Client: The site on this target, a bacterial luciferase domain-containing protein, features a phenylalanine in a proline-rich loop. How does our minibinder fare there as we edit it?

The target is: MTTRVDIPERSGERPSTGRPVHSQLDQNAPVEFHRELWRRMRALEGVTPGRSHVSLPQSLALHLGTEYASGPDSAYFAGTEFAHLHSANDGSLHVMLPPADAAEAIAKGWAEPHPMVAPGFLPPTAVMLYGPRDDDELAVVWRLIERSYAFARGELA

The starting binder is: MEFSEEDIEILREIIEEIAEYVEEGDAEKIRRLIERLRKRFGNLDKLRELIIENKLNDDFVYFLIYQAEKMRRRRRRR

Structure prediction before any mutation:
Amino acid sequence: MTTRVDIPERSGERPSTGRPVHSQLDQNAPVEFHRELWRRMRALEGVTPGRSHVSLPQSLALHLGTEYASGPDSAYFAGTEFAHLHSANDGSLHVMLPPADAAEAIAKGWAEPHPMVAPGFLPPTAVMLYGPRDDDELAVVWRLIERSYAFARGELA
Amino acid sequence: MEFSEEDIEILREIIEEIAEYVEEGDAEKIRRLIERLRKRFGNLDKLRELIIENKLNDDFVYFLIYQAEKMRRRRRRR
Repeated sequence: MTTRVDIPERSGERPSTGRPVHSQLDQNAPVEFHRELWRRMRALEGVTPGRSHVSLPQSLALHLGTEYASGPDSAYFAGTEFAHLHSANDGSLHVMLPPADAAEAIAKGWAEPHPMVAPGFLPPTAVMLYGPRDDDELAVVWRLIERSYAFARGELA
Repeated sequence: MEFSEEDIEILREIIEEIAEYVEEGDAEKIRRLIERLRKRFGNLDKLRELIIENKLNDDFVYFLIYQAEKMRRRRRRR
């Protein structure tokens, strides 16, 4: 068991992100990678795809069945929602990651803190993951999503 | 049953303030907005429909609705 995800540094400049809608404004995932992420996300065992409790109606959220949701409270945005994928024109995600993974993803340029972390309404486990631009990046982003899923299942604590 | 024009205007004011207070990191002001939302808009399911109908979709307003609902349940359990 690793105490922190092992990922490469993201190449290039950090993407621009917007407010008040927390959205990725440039370097957006091509639609084929957005589609592949959603295909993989909705196939995770024990997951119910649905509307987000905390994001725009078009966001594609993952809720974990209560029998699978053995993670700490800091693994969920709301209820058992541990991740959601923004619309295709954005391509980024919000996910809950173990603290060490969140810190690593941010340090390596894959993520930034969720805006509600600073005022204390979400734990430091809440991050935006930037959308993948190619197959190599898809592999990294997917690995981070898998870490979030394992976190929500109580398998990484 | 349905929310008034005054309710919609109050909601617009809350949405305009959200971005400012989130950027500032001002938790107390955000809590005040959550409390205003809770007191004014008790029926949060209908509130979500109102937001969509009036094109007031904002990433943080859905978060505030969830927080307002969560705070209401806590007070009843005390």

Consultant: Every structure and every change in binding here comes from computation, not measurement. Each trial edits the binder and is compared with the baseline, the best design so far.

Client: Take D to S at position 58, a loop residue resting on target P20.

Consultant: That is predicted to stabilize the complex, so S58 enters the baseline. Serine only grazes target P20, V21 and L56, while binder D59 moves its hydrogen bond from target S55 to the H22 backbone. A smaller, uncharged neighbour may let D59 settle there.

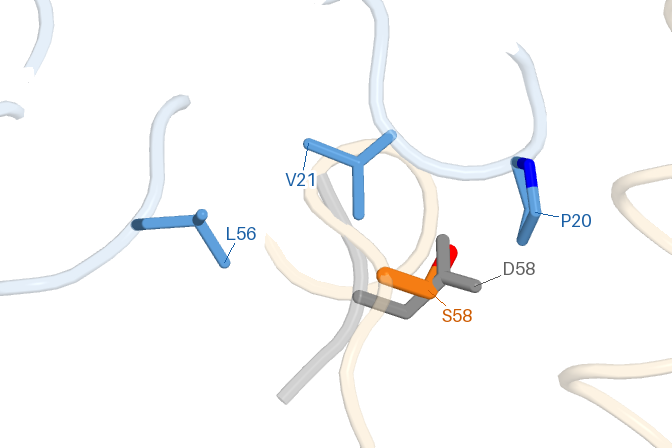
D to S at position 58 appears with target P20, V21 and L56 (old side chain gray, new orange, target blue). These views use one predicted model apiece and draw its polar contacts as dashes; some don't hold up in repeat predictions, and the text doesn't count them.

Client: What about A to F at position 19, I to V at 30 and Y to V at 62? The originals touch target P20, P119 and F121, and V54 through P57, respectively.

Consultant: Expected affinity falls sharply, and no reliable binding arrangement emerges. Crowding at 19 or lost packing at 30 and 62 could be responsible.

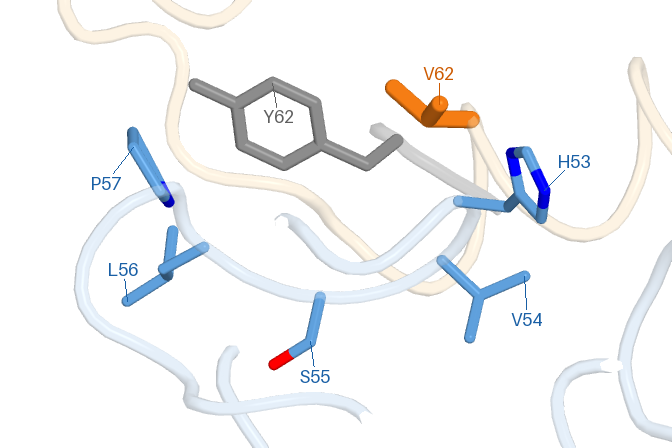
Y to V at position 62 appears with target H53 through P57.

Client: And Y to R at position 66? The tyrosine lies against target V54 and A78 and hydrogen-bonds to the G79 backbone.

Consultant: It is predicted to destabilize the complex greatly. Arginine reaches target L122 and the Y76 backbone instead, which apparently cannot replace a ring that both packs and bonds.

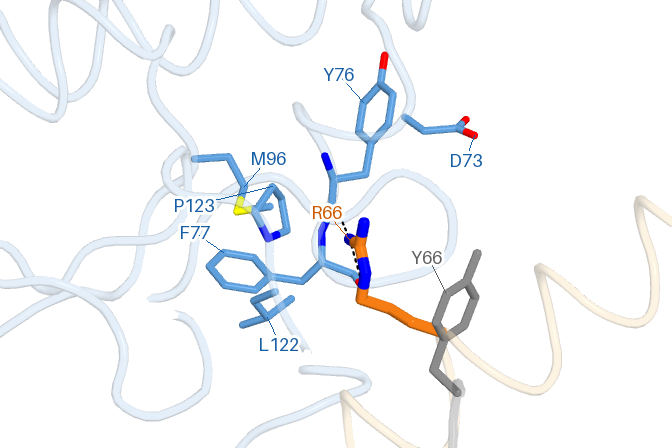
Y to R at position 66 appears near target Y76 and L122, with the old binder overlaid on the new pose.

Client: Binder A27 touches target P119. What does A to W at position 27 do?

Consultant: It is expected to reduce affinity severely, leaving the binder's placement uncertain. There is probably no room for tryptophan against that loop.

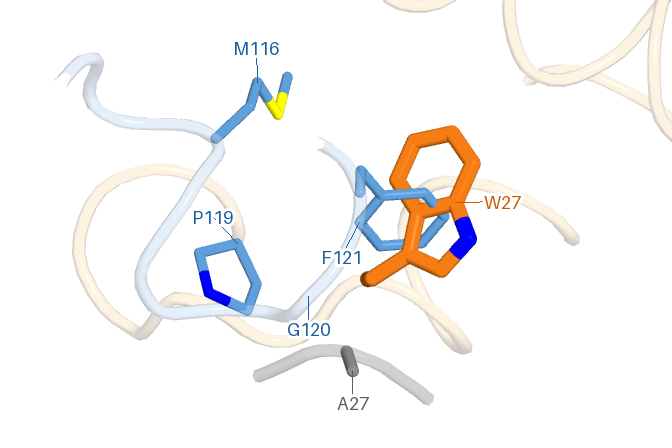
A to W at position 27, overlaid on the earlier pose, appears near target P119 and F121.

Client: Consider F to I at position 63, where the ring meets target V54, M116, F121 and L122.

Consultant: This is predicted to stabilize the complex greatly, and I63 is carried forward. Isoleucine keeps those partners except F121. Binder A27 now reaches F121, binder N57 meets target L56, and binder E23 forms a salt bridge with target R19. Some other packing is lost, but the smaller hydrophobic residue may let the helices seat better.

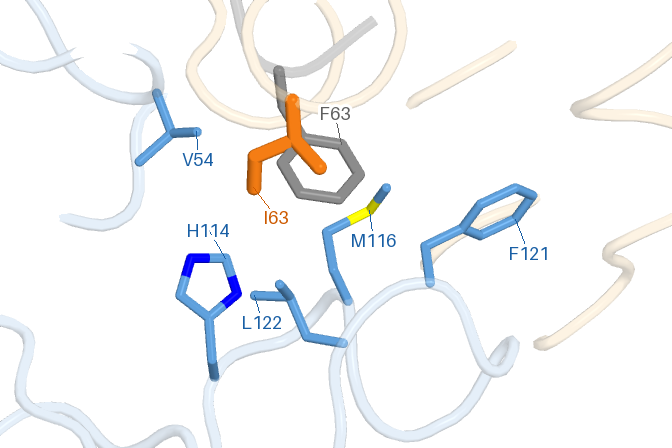
F to I at position 63 appears with target V54, M116, F121 and L122.

Client: How about I to W at position 52, which sits on target P57?

Consultant: Expected affinity drops. Tryptophan adds target Q58, but binder F60 loses target R19, so the bulk may shift the binder.

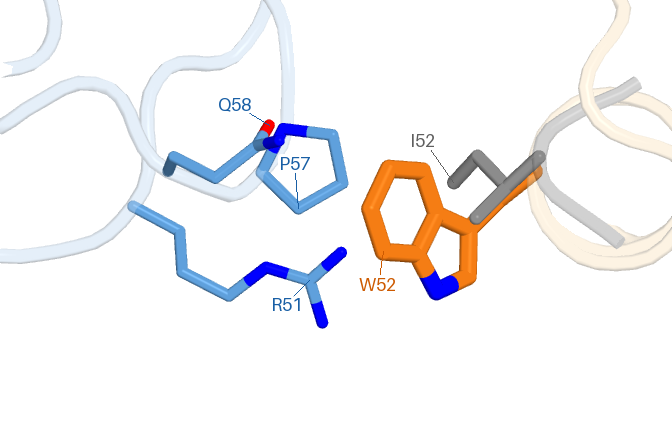
I to W at position 52 appears with target P57 and Q58.

Client: Suppose that edit accompanies F to Y at position 60 and I to F at 63. F60 touches target R19, P20 and H114 through M116; I63 touches V54, M116 and L122.

Consultant: Together they are predicted to destabilize the complex greatly. Y60 keeps only P20 and P115, F63 regains F121, and the salt bridge disappears. The larger side chains may undo the improved seating.

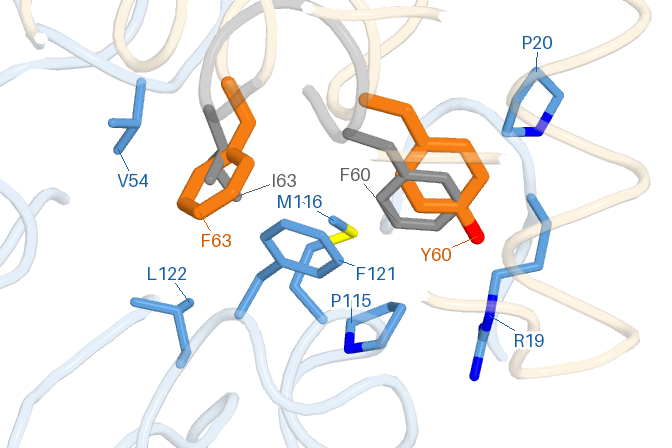
F to Y at position 60 and I to F at 63 appear near target P20, P115 and F121.

Client: And those edits at 60 and 63 with E to D at position 49, which has no lasting target contact?

Consultant: The set is expected to reduce affinity. D49 also stays clear. The salt bridge and binder A27's contact with target F121 vanish again, casting suspicion on F63 without isolating it.

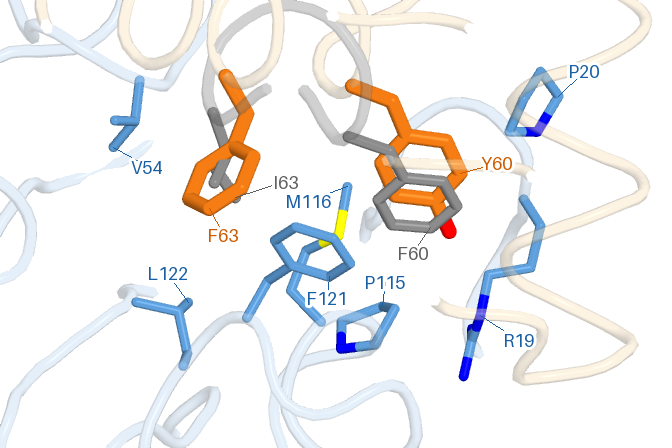
F to Y at position 60 and I to F at 63 appear near target P20, M116 and F121.

Client: What of D to E at position 59? The aspartate touches target V21 and bonds to the H22 backbone.

Consultant: A large loss of affinity is predicted. Glutamate keeps the bond but leaves V21, and binder F60 and Y66 lose target R19 and H53, respectively. With the charge unchanged, the extra length is the likely problem.

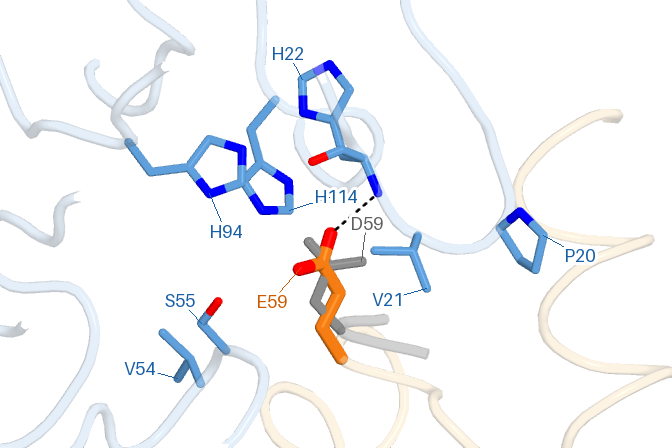
D to E at position 59 appears with target V21 and H22.

Client: Take E to K at position 20, R to A at 75 and I to F at 63. Only I63 steadily touches the target, at V54, M116 and L122.

Consultant: They are predicted to destabilize the complex. K20 and A75 remain uninvolved, while F63 meets target F121 and binder R31 loses it. The ring is again suspect, though the altered charges could matter.

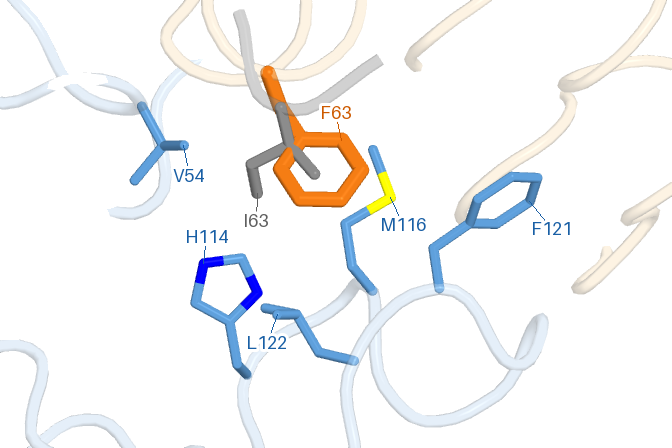
I to F at position 63 appears with target V54, M116, F121 and L122.

Client: What about A to G at position 27, N to R at 57 and F to Y at 60? The originals touch target P119 and F121, L56, and the patch around P20 and P115, respectively.

Consultant: Expected affinity declines. G27 scarcely reaches its partners, R57 moves to target V21, Y60 loses R19 and H114, and the salt bridge goes. Thinner packing at 27 may contribute.

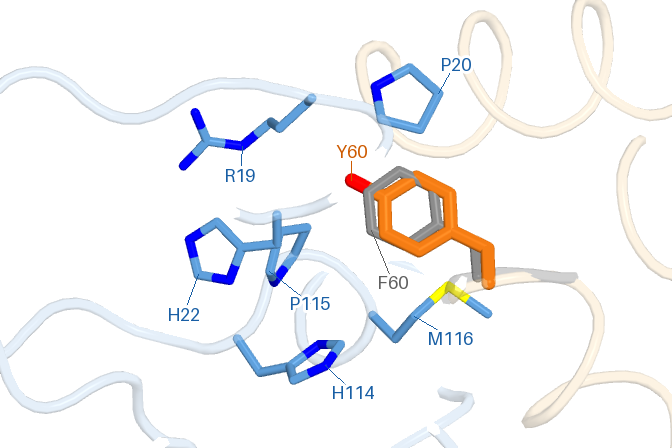
F to Y at position 60 appears with target P20, P115 and M116.

Client: And F to Y at position 60 alone, on that same patch?

Consultant: Predicted affinity is essentially unchanged, so the baseline stays. Tyrosine retains target P20, P115 and M116, suggesting either ring suits them and the earlier losses involve its companion edits.

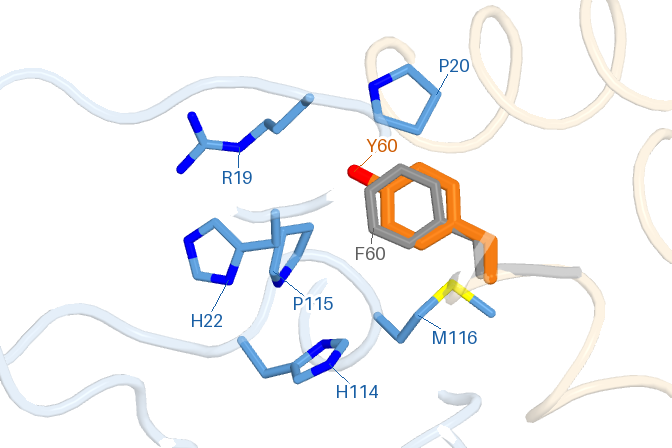
F to Y at position 60 appears with target R19, P20, P115 and M116.

Client: Consider G to W at position 25, D to K at 59 and Q to F at 67. G25 grazes target P119, D59 holds V21 and H22, and Q67 bonds to the F121 backbone.

Consultant: These are expected to reduce affinity drastically, with no dependable model of the complex. Added bulk, reversed charge or lost hydrogen bonds could each be the cause.

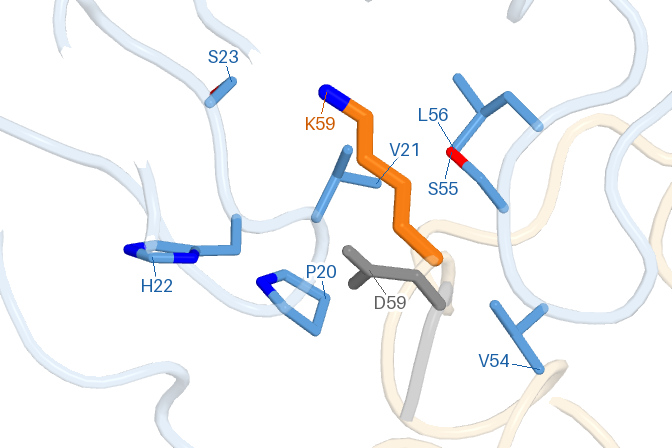
D to K at position 59, overlaid on the earlier pose, appears near target V21 and H22.

Client: K70 has no persistent target contact. What does K to Q at position 70 do?

Consultant: Predicted stability holds level, and the edit is set aside. Glutamine also stays clear, so charge here seems to matter little.

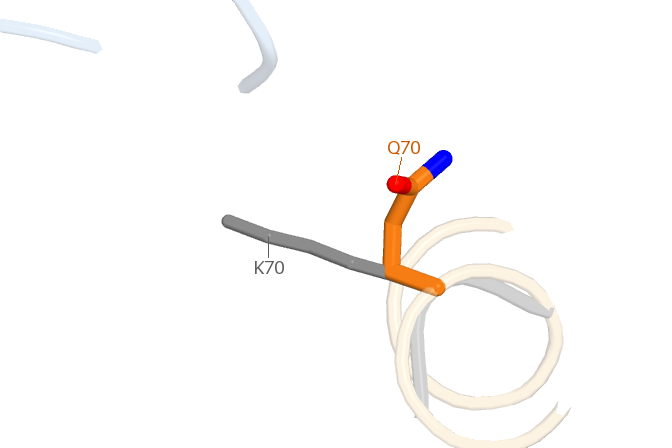
K to Q at position 70 appears with no target residue close enough to draw.

Client: How about G to A at position 25, I to F at 63 and Y to G at 66? G25 brushes target P119, I63 meets V54, M116 and L122, and Y66 engages H53, A78 and G79.

Consultant: The combination is predicted to destabilize the complex severely. A25 gains target A118 and P119, but G66 holds nothing, and with F63 present the salt bridge is gone. Losing the tyrosine plausibly compounds a poorer fit at 63.

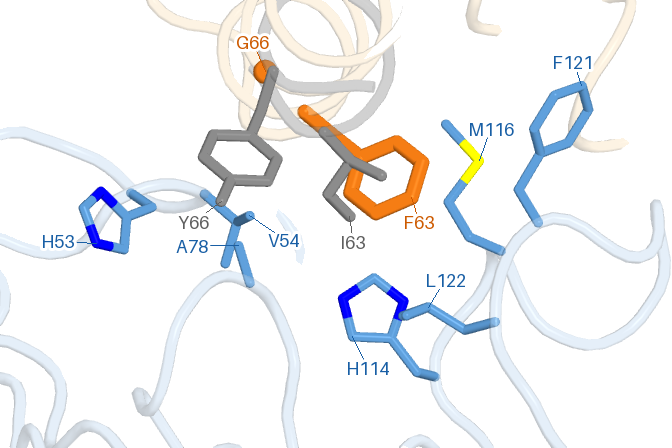
I to F at position 63 and Y to G at 66 appear near target H53, A78 and M116.

Client: And G to V at position 25, where glycine just brushes target P119?

Consultant: Expected affinity barely moves, and the baseline stands. Valine rests on target A118 and P119, so that contact alone seems insufficient.

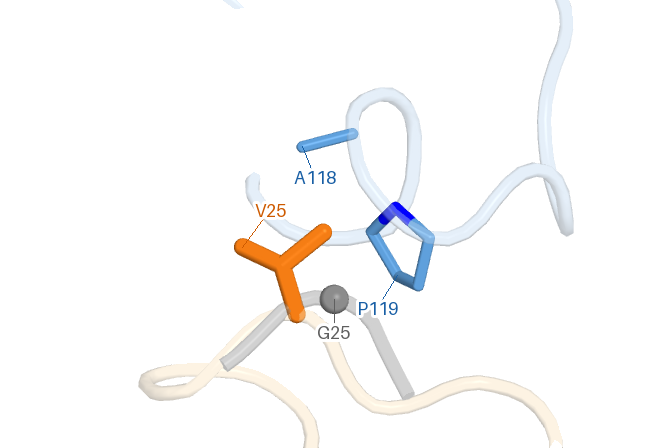
G to V at position 25 appears with target A118 and P119.

Client: Suppose we combine G to A at position 25, F to Y at 60 and K to Q at 70. The originals graze target P119, cover the P20 and P115 patch, and stay clear, respectively.

Consultant: This is expected to enhance affinity, and all three join the baseline. A25 packs against target A118 and P119, Y60 touches R19, P20, P115 and M116, and Q70 remains free. Alanine may add contact with less loop strain than valine, but no trial isolates it.

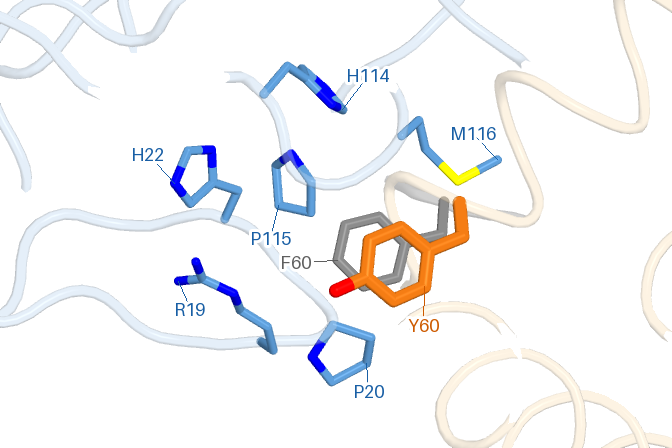
F to Y at position 60 appears with target R19, P20, P115 and M116.

Client: What about R to E at position 31, D to T at 59 and Q to V at 67? R31 leans on target F121, Q67 bonds to its backbone, and D59 engages P20 through H22.

Consultant: They are predicted to destabilize the complex greatly. E31 keeps F121 and T59 keeps the hydrogen bonds, but T59 leaves V21 and V67 loses its hold. That missing bond may matter, though the effects cannot be separated.

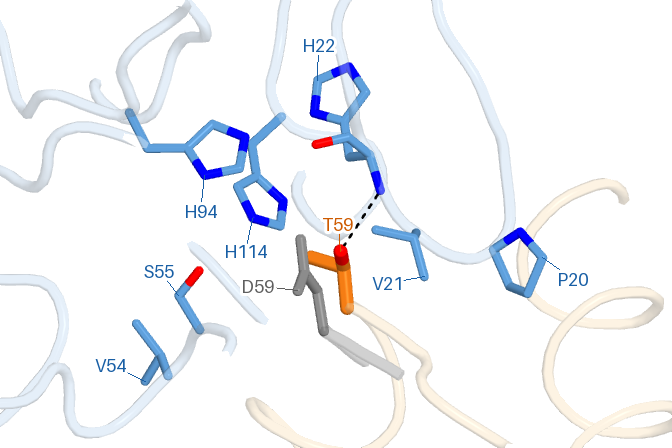
D to T at position 59 appears with target P20, V21 and H22.

Client: Which design comes out best?

Consultant: The one carrying A25, S58, Y60, I63 and Q70, predicted to bind far more strongly than the start, with a confidently modelled interface.

Its sequence is: MEFSEEDIEILREIIEEIAEYVEEADAEKIRRLIERLRKRFGNLDKLRELIIENKLNSDYVYILIYQAEQMRRRRRRR

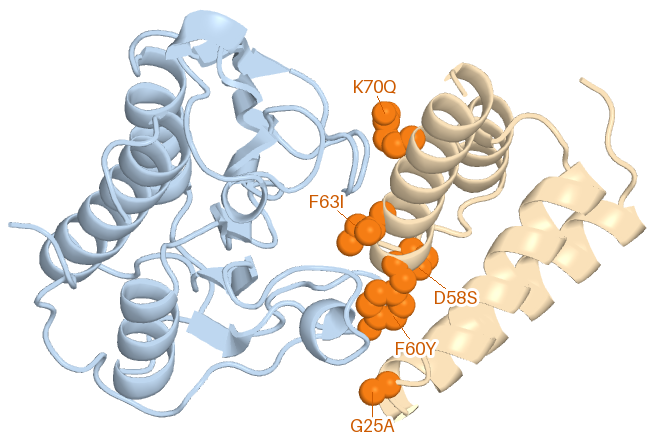
The final complex shows the target in pale blue, the binder in pale orange and the changed side chains as orange spheres.

Client: So what does this target want?

Consultant: The predictions favor a closely fitted hydrophobic face edged with hydrogen bonds to the target's backbone. On the binder, that means isoleucine at 63 against target V54, M116 and L122, an aromatic ring at 60 over P20 and P115, and tyrosine at 66 beside A78 and G79. They favor a short aspartate at 59 for target H22, serine at 58, and alanine at 27 by F121. Alanine at 25 and glutamine at 67 have support only from combined edits. They argue against tryptophan at 27 or 52, phenylalanine at 63, lengthening residue 59 and giving up the tyrosine at 66.